The target is the protein YffB from Pseudomonadota.

Target sequence: MIRIYGIRNCDSMKKAFAWLDAHDVTYEFHDYKKHGIEPATLTRWLTRAARSELINTRGTTWRKLNDTDKTIDNDADAVALMAAHPSLIKRPVIDTEEGVLLVGFDAARYATALRGGQGE

Starting nanobody (VHH), numbered sequentially rather than by an antibody scheme: EVQLVESGGGVVQPGGSLRLSCAASGFTISKSLMYWYRQAAGIERELIATIGPSGLAVYVDSVKGRFTISRDNSENTMYLQMNSLRAEDTGLYYCARLVTGPDPTLYWGQGTLVTVSS

Here is the predicted structure of the unmutated complex.
């Protein structure tokens, strides 16, 4: 199972959906706005990606945070912050049953990691 | 034995206040990721506030400025102070603890009912 996480109507999400559809990749979309994100899922992602790879510090959600919220220096606080404000999480995130984690859209990385019917 | 017991729910008028408690036993609250969730009828459970081991408190936008999460480490108890309550705050309120490890898992209390109505 391939899951793609994010927010609909974002340019990077549209590119990711188009790529997956064009390559006949079956996936399940997890919409942060509808479902939020489980702290357990975020904790598992942090075993495979750094906090700086997952948290978007360049957007309006980050800029609206209190100074205290912006002083994250550990994974537990990062999980708390992302669970409460899922729009801080970079998007898309691809998470597979095989343990592949891809943050952001990159067609070359998608081709390498997600080619279930190719590159055999 | 690990337990989470919520209390302090009740019926309150719009604009009113309530303070919820989550008493913990079998583990130390100050060393844990702790959460308040709520569930309205027919809707999936939603995160509203969290407090981590560092004491960092984080809130979803819908409650920020109205709700305050805190803890008393000597009593091993977490609190949720709810002010300026609205009808949409009605629901069953849960505290939860994230247990980390190879398979991170949320553990839940039984919940306490908050009803905001005239």
């Amino acid at each position: 199972m391939i899951r793609i996480y994010g927010i609909r109507n974002c340019d990077s999400m549209k590119k990711a959906f188009a790529w997956l559809d064009a390559h006949d990749v079956t996936y399940e979309f997890h919409d942060y706005k509808k479902h939020g994100i489980e702290p357990a899922t975020l904790t598992r992602w942090l075993t495979r990606a750094a906090r700086s790879e997952l948290i978007n510090t360049r957007g309006t959600t980050w800029r609206k945070l209190n100074d205290t919220d912006k002083t994250i220096d550990n994974d537990a606080d990062a999980v708390a912050l992302m669970a409460a404000h899922p729009s801080l999480i970079k998007r898309p995130v691809i998470d597979t049953e095989e343990g592949v984690l891809l943050v952001g859209f990159d067609a070359a990385r998608y081709a390498t990691a997600l080619r279930g019917g190719q590159g055999e | 034995e690990v337990q989470l017991v919520e209390s302090g729910g009740g019926v309150v008028q719009p604009g009113g206040s309530l303070r919820l408690s989550c008493a913990a036993s079998g583990f130390t609250i100050s060393k844990s990721l702790m959460y308040w969730y709520r569930q309205a009828a027919g809707i999936e459970r939603e995160l509203i506030a969290t407090i981590g081991p560092s004491g960092l408190a984080v809130y979803v936008d819908s409650v920020k400025g109205r709700f305050t999460i805190s803890r008393d480490n000597s009593e091993n108890t977490m609190y949720l102070q709810m002010n300026s309550l609205r009808a949409e705050d009605t629901g069953l309120y849960y505290c939860a603890r994230l247990v980390t490890g190879p398979d991170p898992t949320l553990y839940w209390g039984q919940g306490t009912l908050v009803t905001v109505s005239s």

Every structure and outcome below comes from computational prediction of the interface, with nothing measured in the laboratory.

## Candidate 1: Y35R and S54R

With Y35R in CDR1 and S54R in CDR2, the nanobody is predicted to bind much more weakly. In the parent sequence, Y35 rests against target P39 and S54 hydrogen-bonds to target D77. The candidate has no reliable binding pose, and the effects of the two arginines cannot be separated.

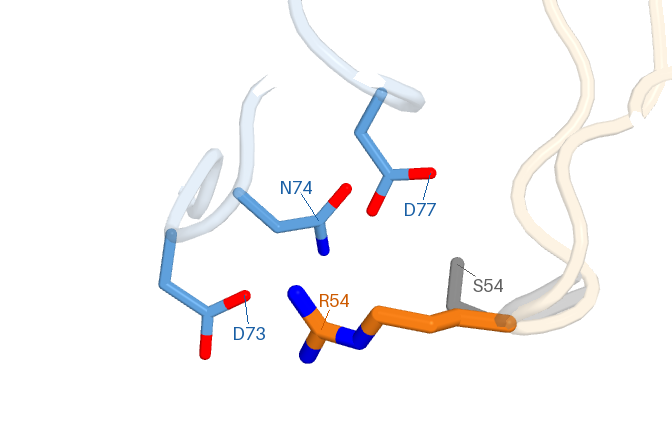
S54R overlaid on the parent pose near target D73, N74 and D77, with the old side chain gray, the new one orange and target residues blue. Dashes in these pictures mark polar contacts in a single prediction; the description keeps to bonds found in a majority of the models.

## Candidate 2: V58L and P104S

Combining V58L in CDR2 with P104S in CDR3 decreases predicted affinity. Binder V58 lies against target A80, L81 and A84, while binder P104 meets target A40, T43 and R44. The new complex is too uncertain to show which patch suffers.

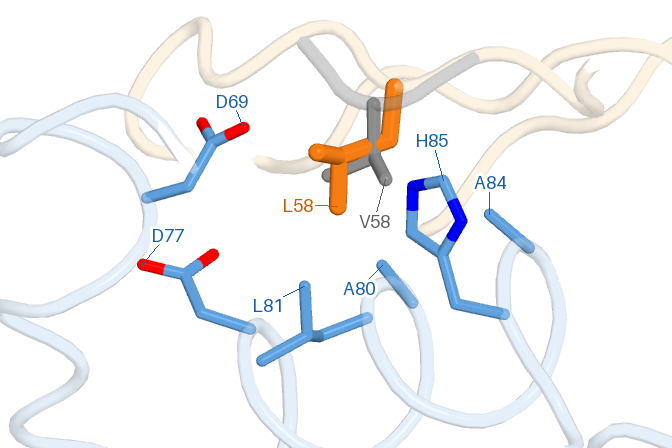
V58L beside target D69, D77, A80, L81, A84 and H85.

## Candidate 3: V58T

V58T is computed to be strongly unfavorable, and no dependable pose emerges. Threonine keeps valine's branched shape but exchanges a methyl for a hydroxyl, which may be left without a partner against the nonpolar target residues A80, L81 and A84.

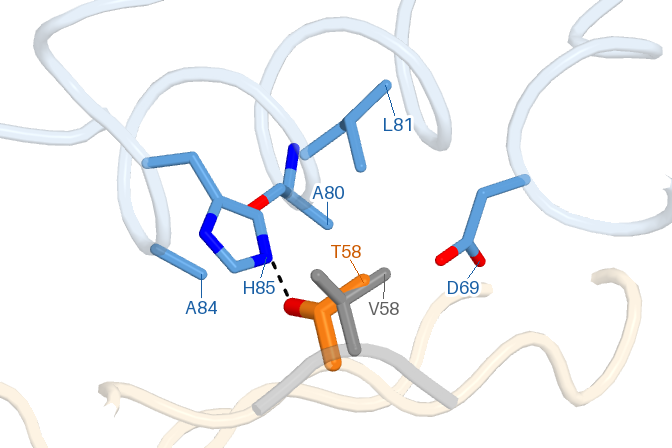
V58T beside target D69, A80, L81, A84 and H85.

## Candidate 4: V58R

V58R leaves predicted affinity essentially unchanged and is not adopted. The arginine still packs against target A80 and L81 and hydrogen-bonds to the target backbone at D69, T71 and D77. Unlike threonine, it seems long enough to carry its polar group beyond the nonpolar patch. Binder K64 gains a salt bridge to target D69 and binder T100 meets target T43, but binder L56 loses its contact with target D77, so gains and losses may cancel.

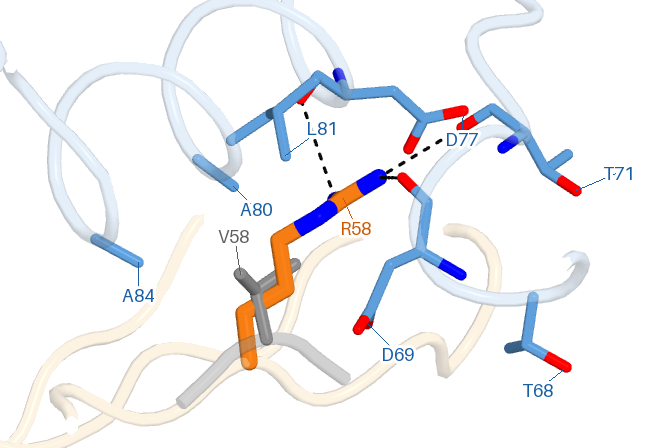
V58R among target D69, T71, D77, A80 and L81.

## Candidate 5: L33T

The CDR1 replacement L33T is expected to enhance affinity greatly, and it enters the parent sequence. Leucine presses against target A76, whereas threonine only grazes it, and binder V58 also loses contact with target A80. Lost contacts do not explain a gain, although leucine may have been too bulky this close to the helix.

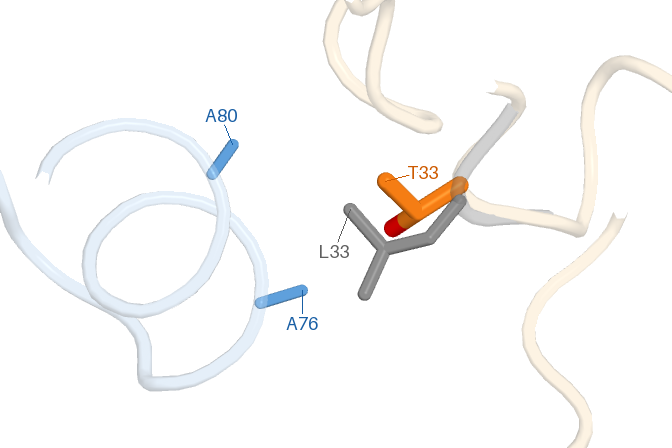
L33T opposite target A76 and A80.

## Candidate 6: S32Y and Y35I

The CDR1 pair S32Y and Y35I outperforms the parent sequence in silico, and both are carried forward. Binder position 32 has no stable target contact before or after, while isoleucine takes over tyrosine's packing against target P39. Binder V58 shifts from target A84 to A80, and binder L106 leaves target P39. A compact aliphatic group may suit the proline ring, but neither replacement can be credited alone.

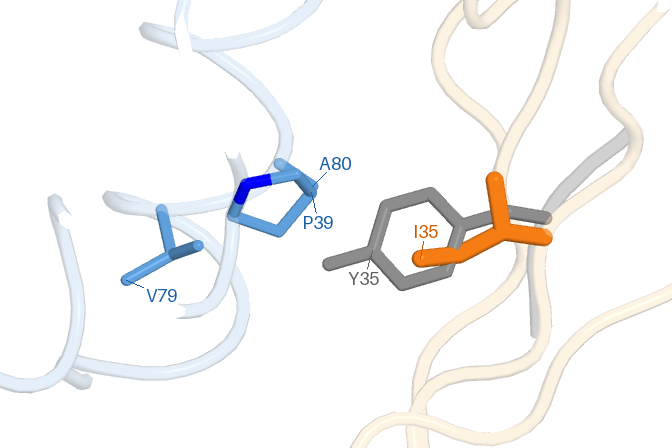
Y35I near target P39, V79 and A80.

## Candidate 7: T100L and P104Y

Introducing T100L and P104Y into CDR3 sharply lowers predicted affinity. Binder T100 and P104 both sit against target T43, the proline also reaching target A40 and R44. Larger side chains may not fit here, though the candidate cannot be placed reliably enough to tell.

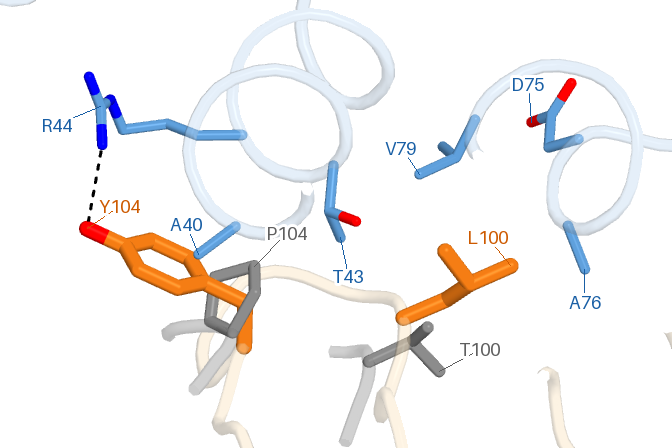
T100L and P104Y with target A40, T43, R44, D75, A76 and V79.

## Candidate 8: P104S

On its own, P104S underperforms in silico by a wide margin. Serine stays against target A40 and T43 but loses target R44. In this pose, proline probably supplies both a nonpolar surface and a restraint on the shape of CDR3.

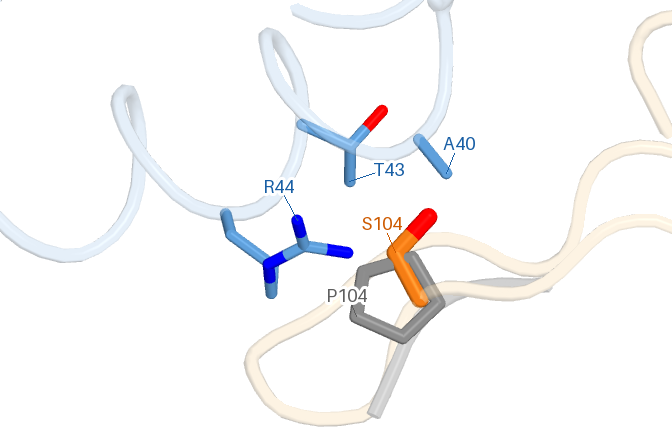
P104S against target A40, T43 and R44.

## Candidate 9: V58F and P104D

The candidate bearing V58F and P104D is predicted to bind about as tightly as the parent sequence, which is retained. Its pose differs, however: binder F58 lies against target G36 and P86 instead of A80 and L81, and binder D104 makes no lasting contact. The result therefore does not show that the original pose tolerates either replacement.

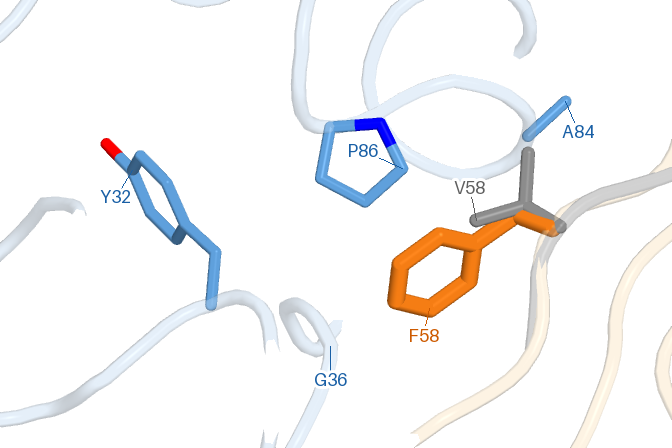
V58F near target Y32, G36, A84 and P86, with the parent binder overlaid on the new pose.

## Candidate 10: I35T

I35T is expected to reduce affinity severely. Isoleucine covers target P39, whereas the threonine candidate finds no well-defined pose. A smaller, more polar side chain is presumably a poor partner for the proline's hydrocarbon ring.

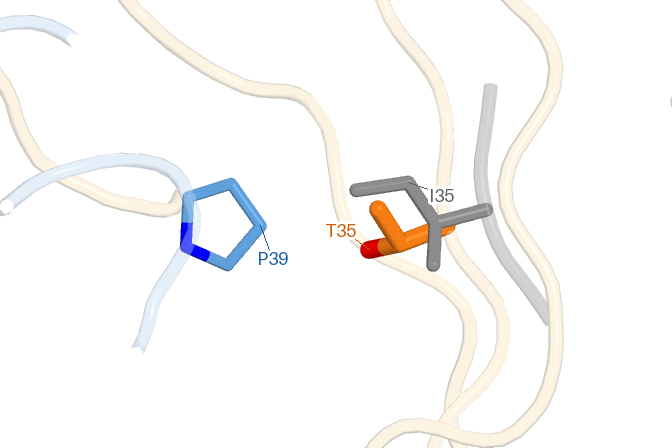
I35T next to target P39.

## Candidate 11: S54D

With S54D, predicted affinity falls steeply and the pose becomes uncertain. The binder's serine hydrogen-bonds to target D77. Aspartate would bring a second negative charge to that spot, making repulsion a likely cause.

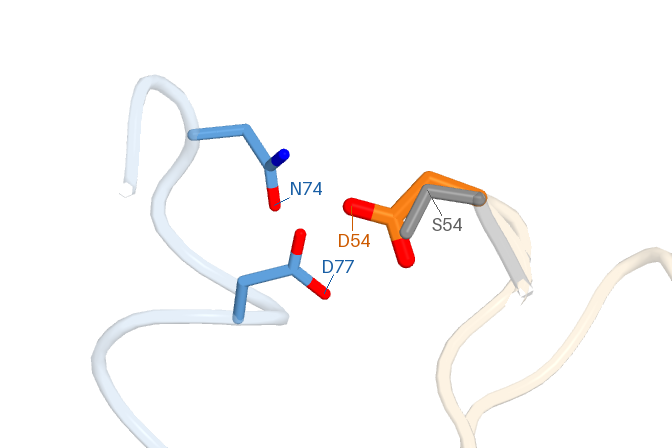
S54D overlaid on the parent pose near target N74 and D77.

## Candidate 12: I35Q

I35Q is computed to be highly unfavorable, leaving no trustworthy pose. Glutamine is longer than threonine yet also fails to substitute for isoleucine against target P39, which suggests that nonpolar character matters here more than reach.

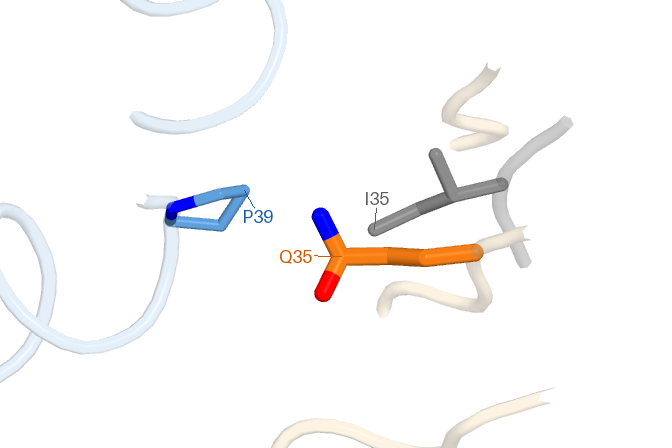
I35Q next to target P39.

## Candidate 13: P53L and S54Y

Together, the CDR2 replacements P53L and S54Y give much weaker predicted binding. Leucine, like proline, only brushes target A76. Tyrosine gives up serine's hydrogen bond to target D77 for a glancing contact with target N74. This pair alone cannot show which change is responsible.

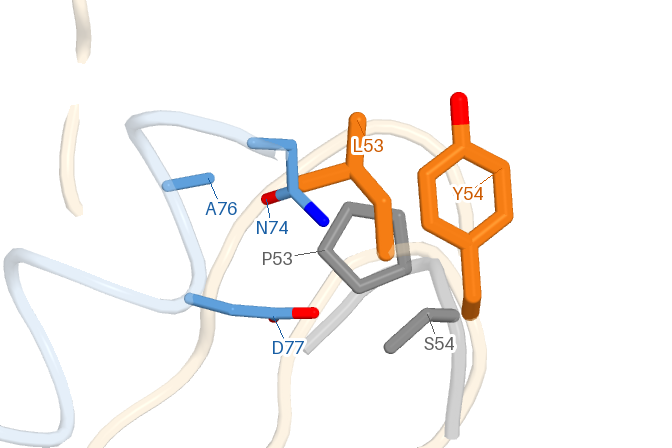
P53L and S54Y with target N74, A76 and D77.

## Candidate 14: A57G

A57G in CDR2 is computed to be neutral and is not kept. Both alanine and glycine make only marginal contact with target D69, so the methyl group appears to contribute little.

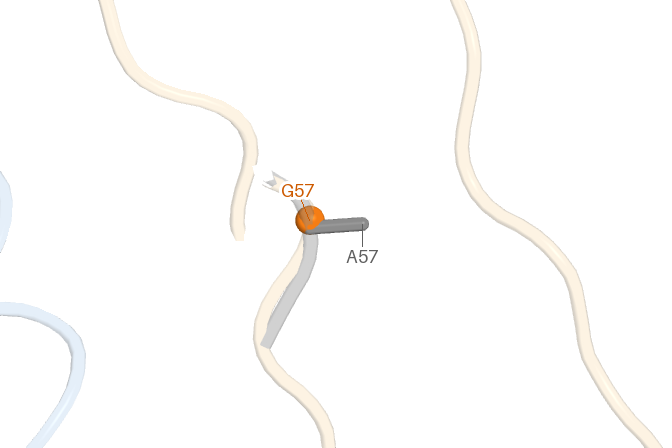
A57G, with no target residue close enough to be drawn.

## Candidate 15: Y59I

Y59I in CDR2 is expected to reduce affinity. The backbone hydrogen bond between binder Y59 and target H85 fades to a faint contact, although binder V58 regains target A84. The β-branched isoleucine may act indirectly, by shifting the local main chain.

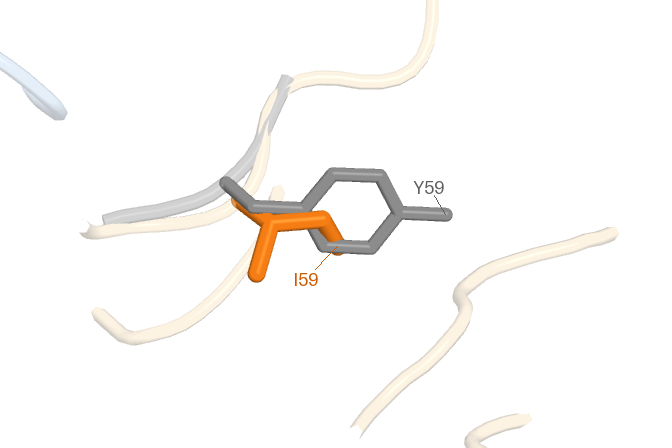
Y59I, with no target residue near enough to appear.

## Candidate 16: S54Y

Alone, S54Y performs on a par with the parent sequence in silico, and serine is retained. The hydrogen bond to target D77 disappears, but the tyrosine settles against target N74 and binder P53 against target A76, perhaps in compensation. That bond thus seems dispensable, and the loss in candidate 13 points to P53L, alone or in combination.

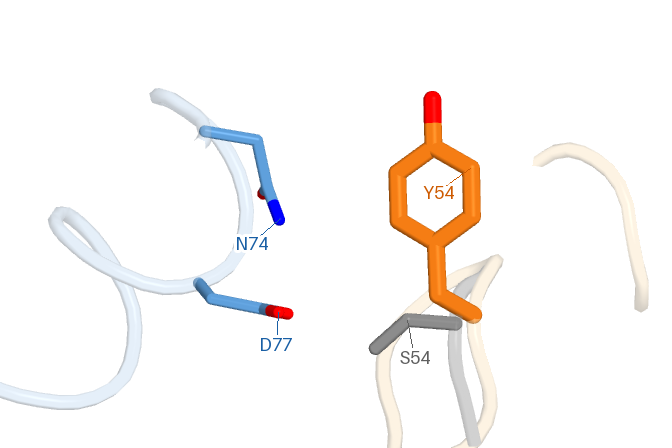
S54Y beside target N74 and D77.

## Candidate 17: L106N

The CDR3 replacement L106N greatly decreases predicted affinity. Leucine only skims target E38 and asparagine has no persistent contact, so direct interactions explain little. Elsewhere, binder R45 gains a salt bridge to target E38 and binder L98 reaches target V79, while binder P104 loses target R44. Leucine may therefore help to position CDR3.

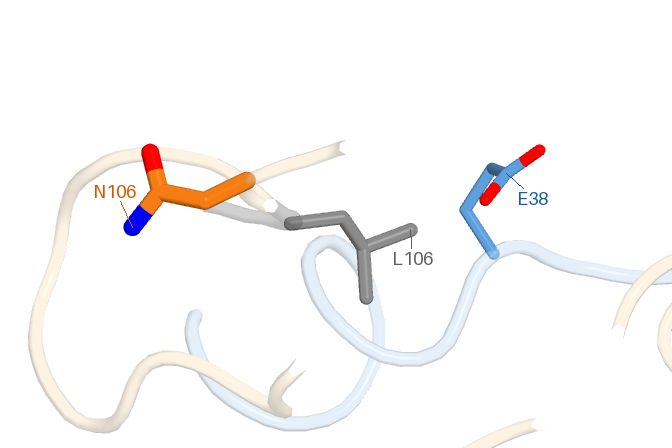
L106N near target E38.

## Candidate 18: P53F

P53F underperforms badly in silico, even though phenylalanine packs against target A76, which proline hardly reaches. The added contact does not account for the loss. Taken with candidate 13, it suggests that CDR2 needs proline's backbone constraint or has little room for bulk here.

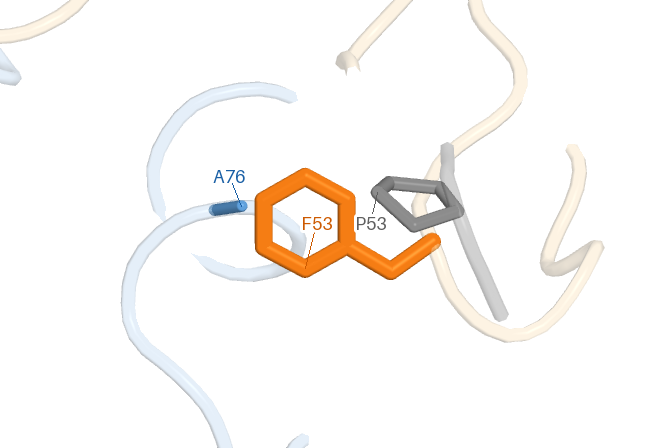
P53F opposite target A76.

## Candidate 19: G52T

With G52T in CDR2, the nanobody is predicted to bind more tightly, and the replacement is kept. Glycine scarcely contacts target D77, whereas threonine hydrogen-bonds to it and packs against target A76. A small side chain bearing both a hydroxyl and a methyl appears well matched to this adjacent acid and alanine.

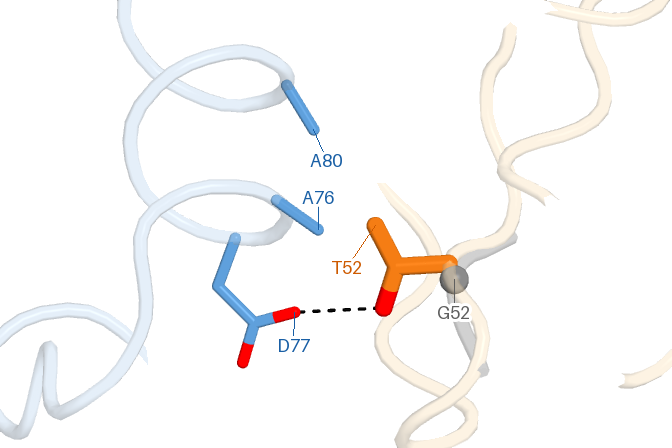
G52T with target A76, D77 and A80.

## The resulting design and the preferences of YffB

The best design overall is candidate 19, which carries S32Y, L33T, Y35I and G52T. Its interface is modelled with confidence, and it is predicted to bind far more tightly than the starting nanobody.

Final sequence: EVQLVESGGGVVQPGGSLRLSCAASGFTISKYTMIWYRQAAGIERELIATITPSGLAVYVDSVKGRFTISRDNSENTMYLQMNSLRAEDTGLYYCARLVTGPDPTLYWGQGTLVTVSS

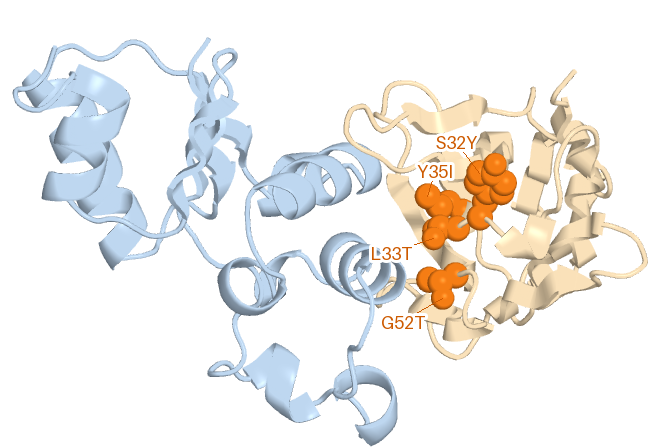
The final complex, with the target pale blue, the binder pale orange and side chains that differ from the start as orange spheres.

The predictions favor compact, mostly nonpolar side chains against two helical stretches of YffB. On the first, binder I35, L47 and L98 cover target P39, while binder L98, T100 and P104 share target A40, T43 and R44. Binder Y37 and E44 add hydrogen bonds to target E38 and H35, respectively. Isoleucine is favored at binder position 35, proline at 104 and leucine at 106, and the polar replacements tested singly at these sites are best avoided.

On the second stretch, binder L47, T50, L56, V58 and V60 cover the nonpolar patch of target A80, L81, A83 and A84, while binder T52 and S54 hydrogen-bond to target D77. In the binder, the predictions favor threonine at 33 and 52, proline at 53 and tyrosine at 59, and they accept serine or tyrosine at 54 and valine or arginine at 58. They disfavor bulk at 33 or 53 facing target A76, a short polar side chain at 58, and a negative charge at 54 beside target D77.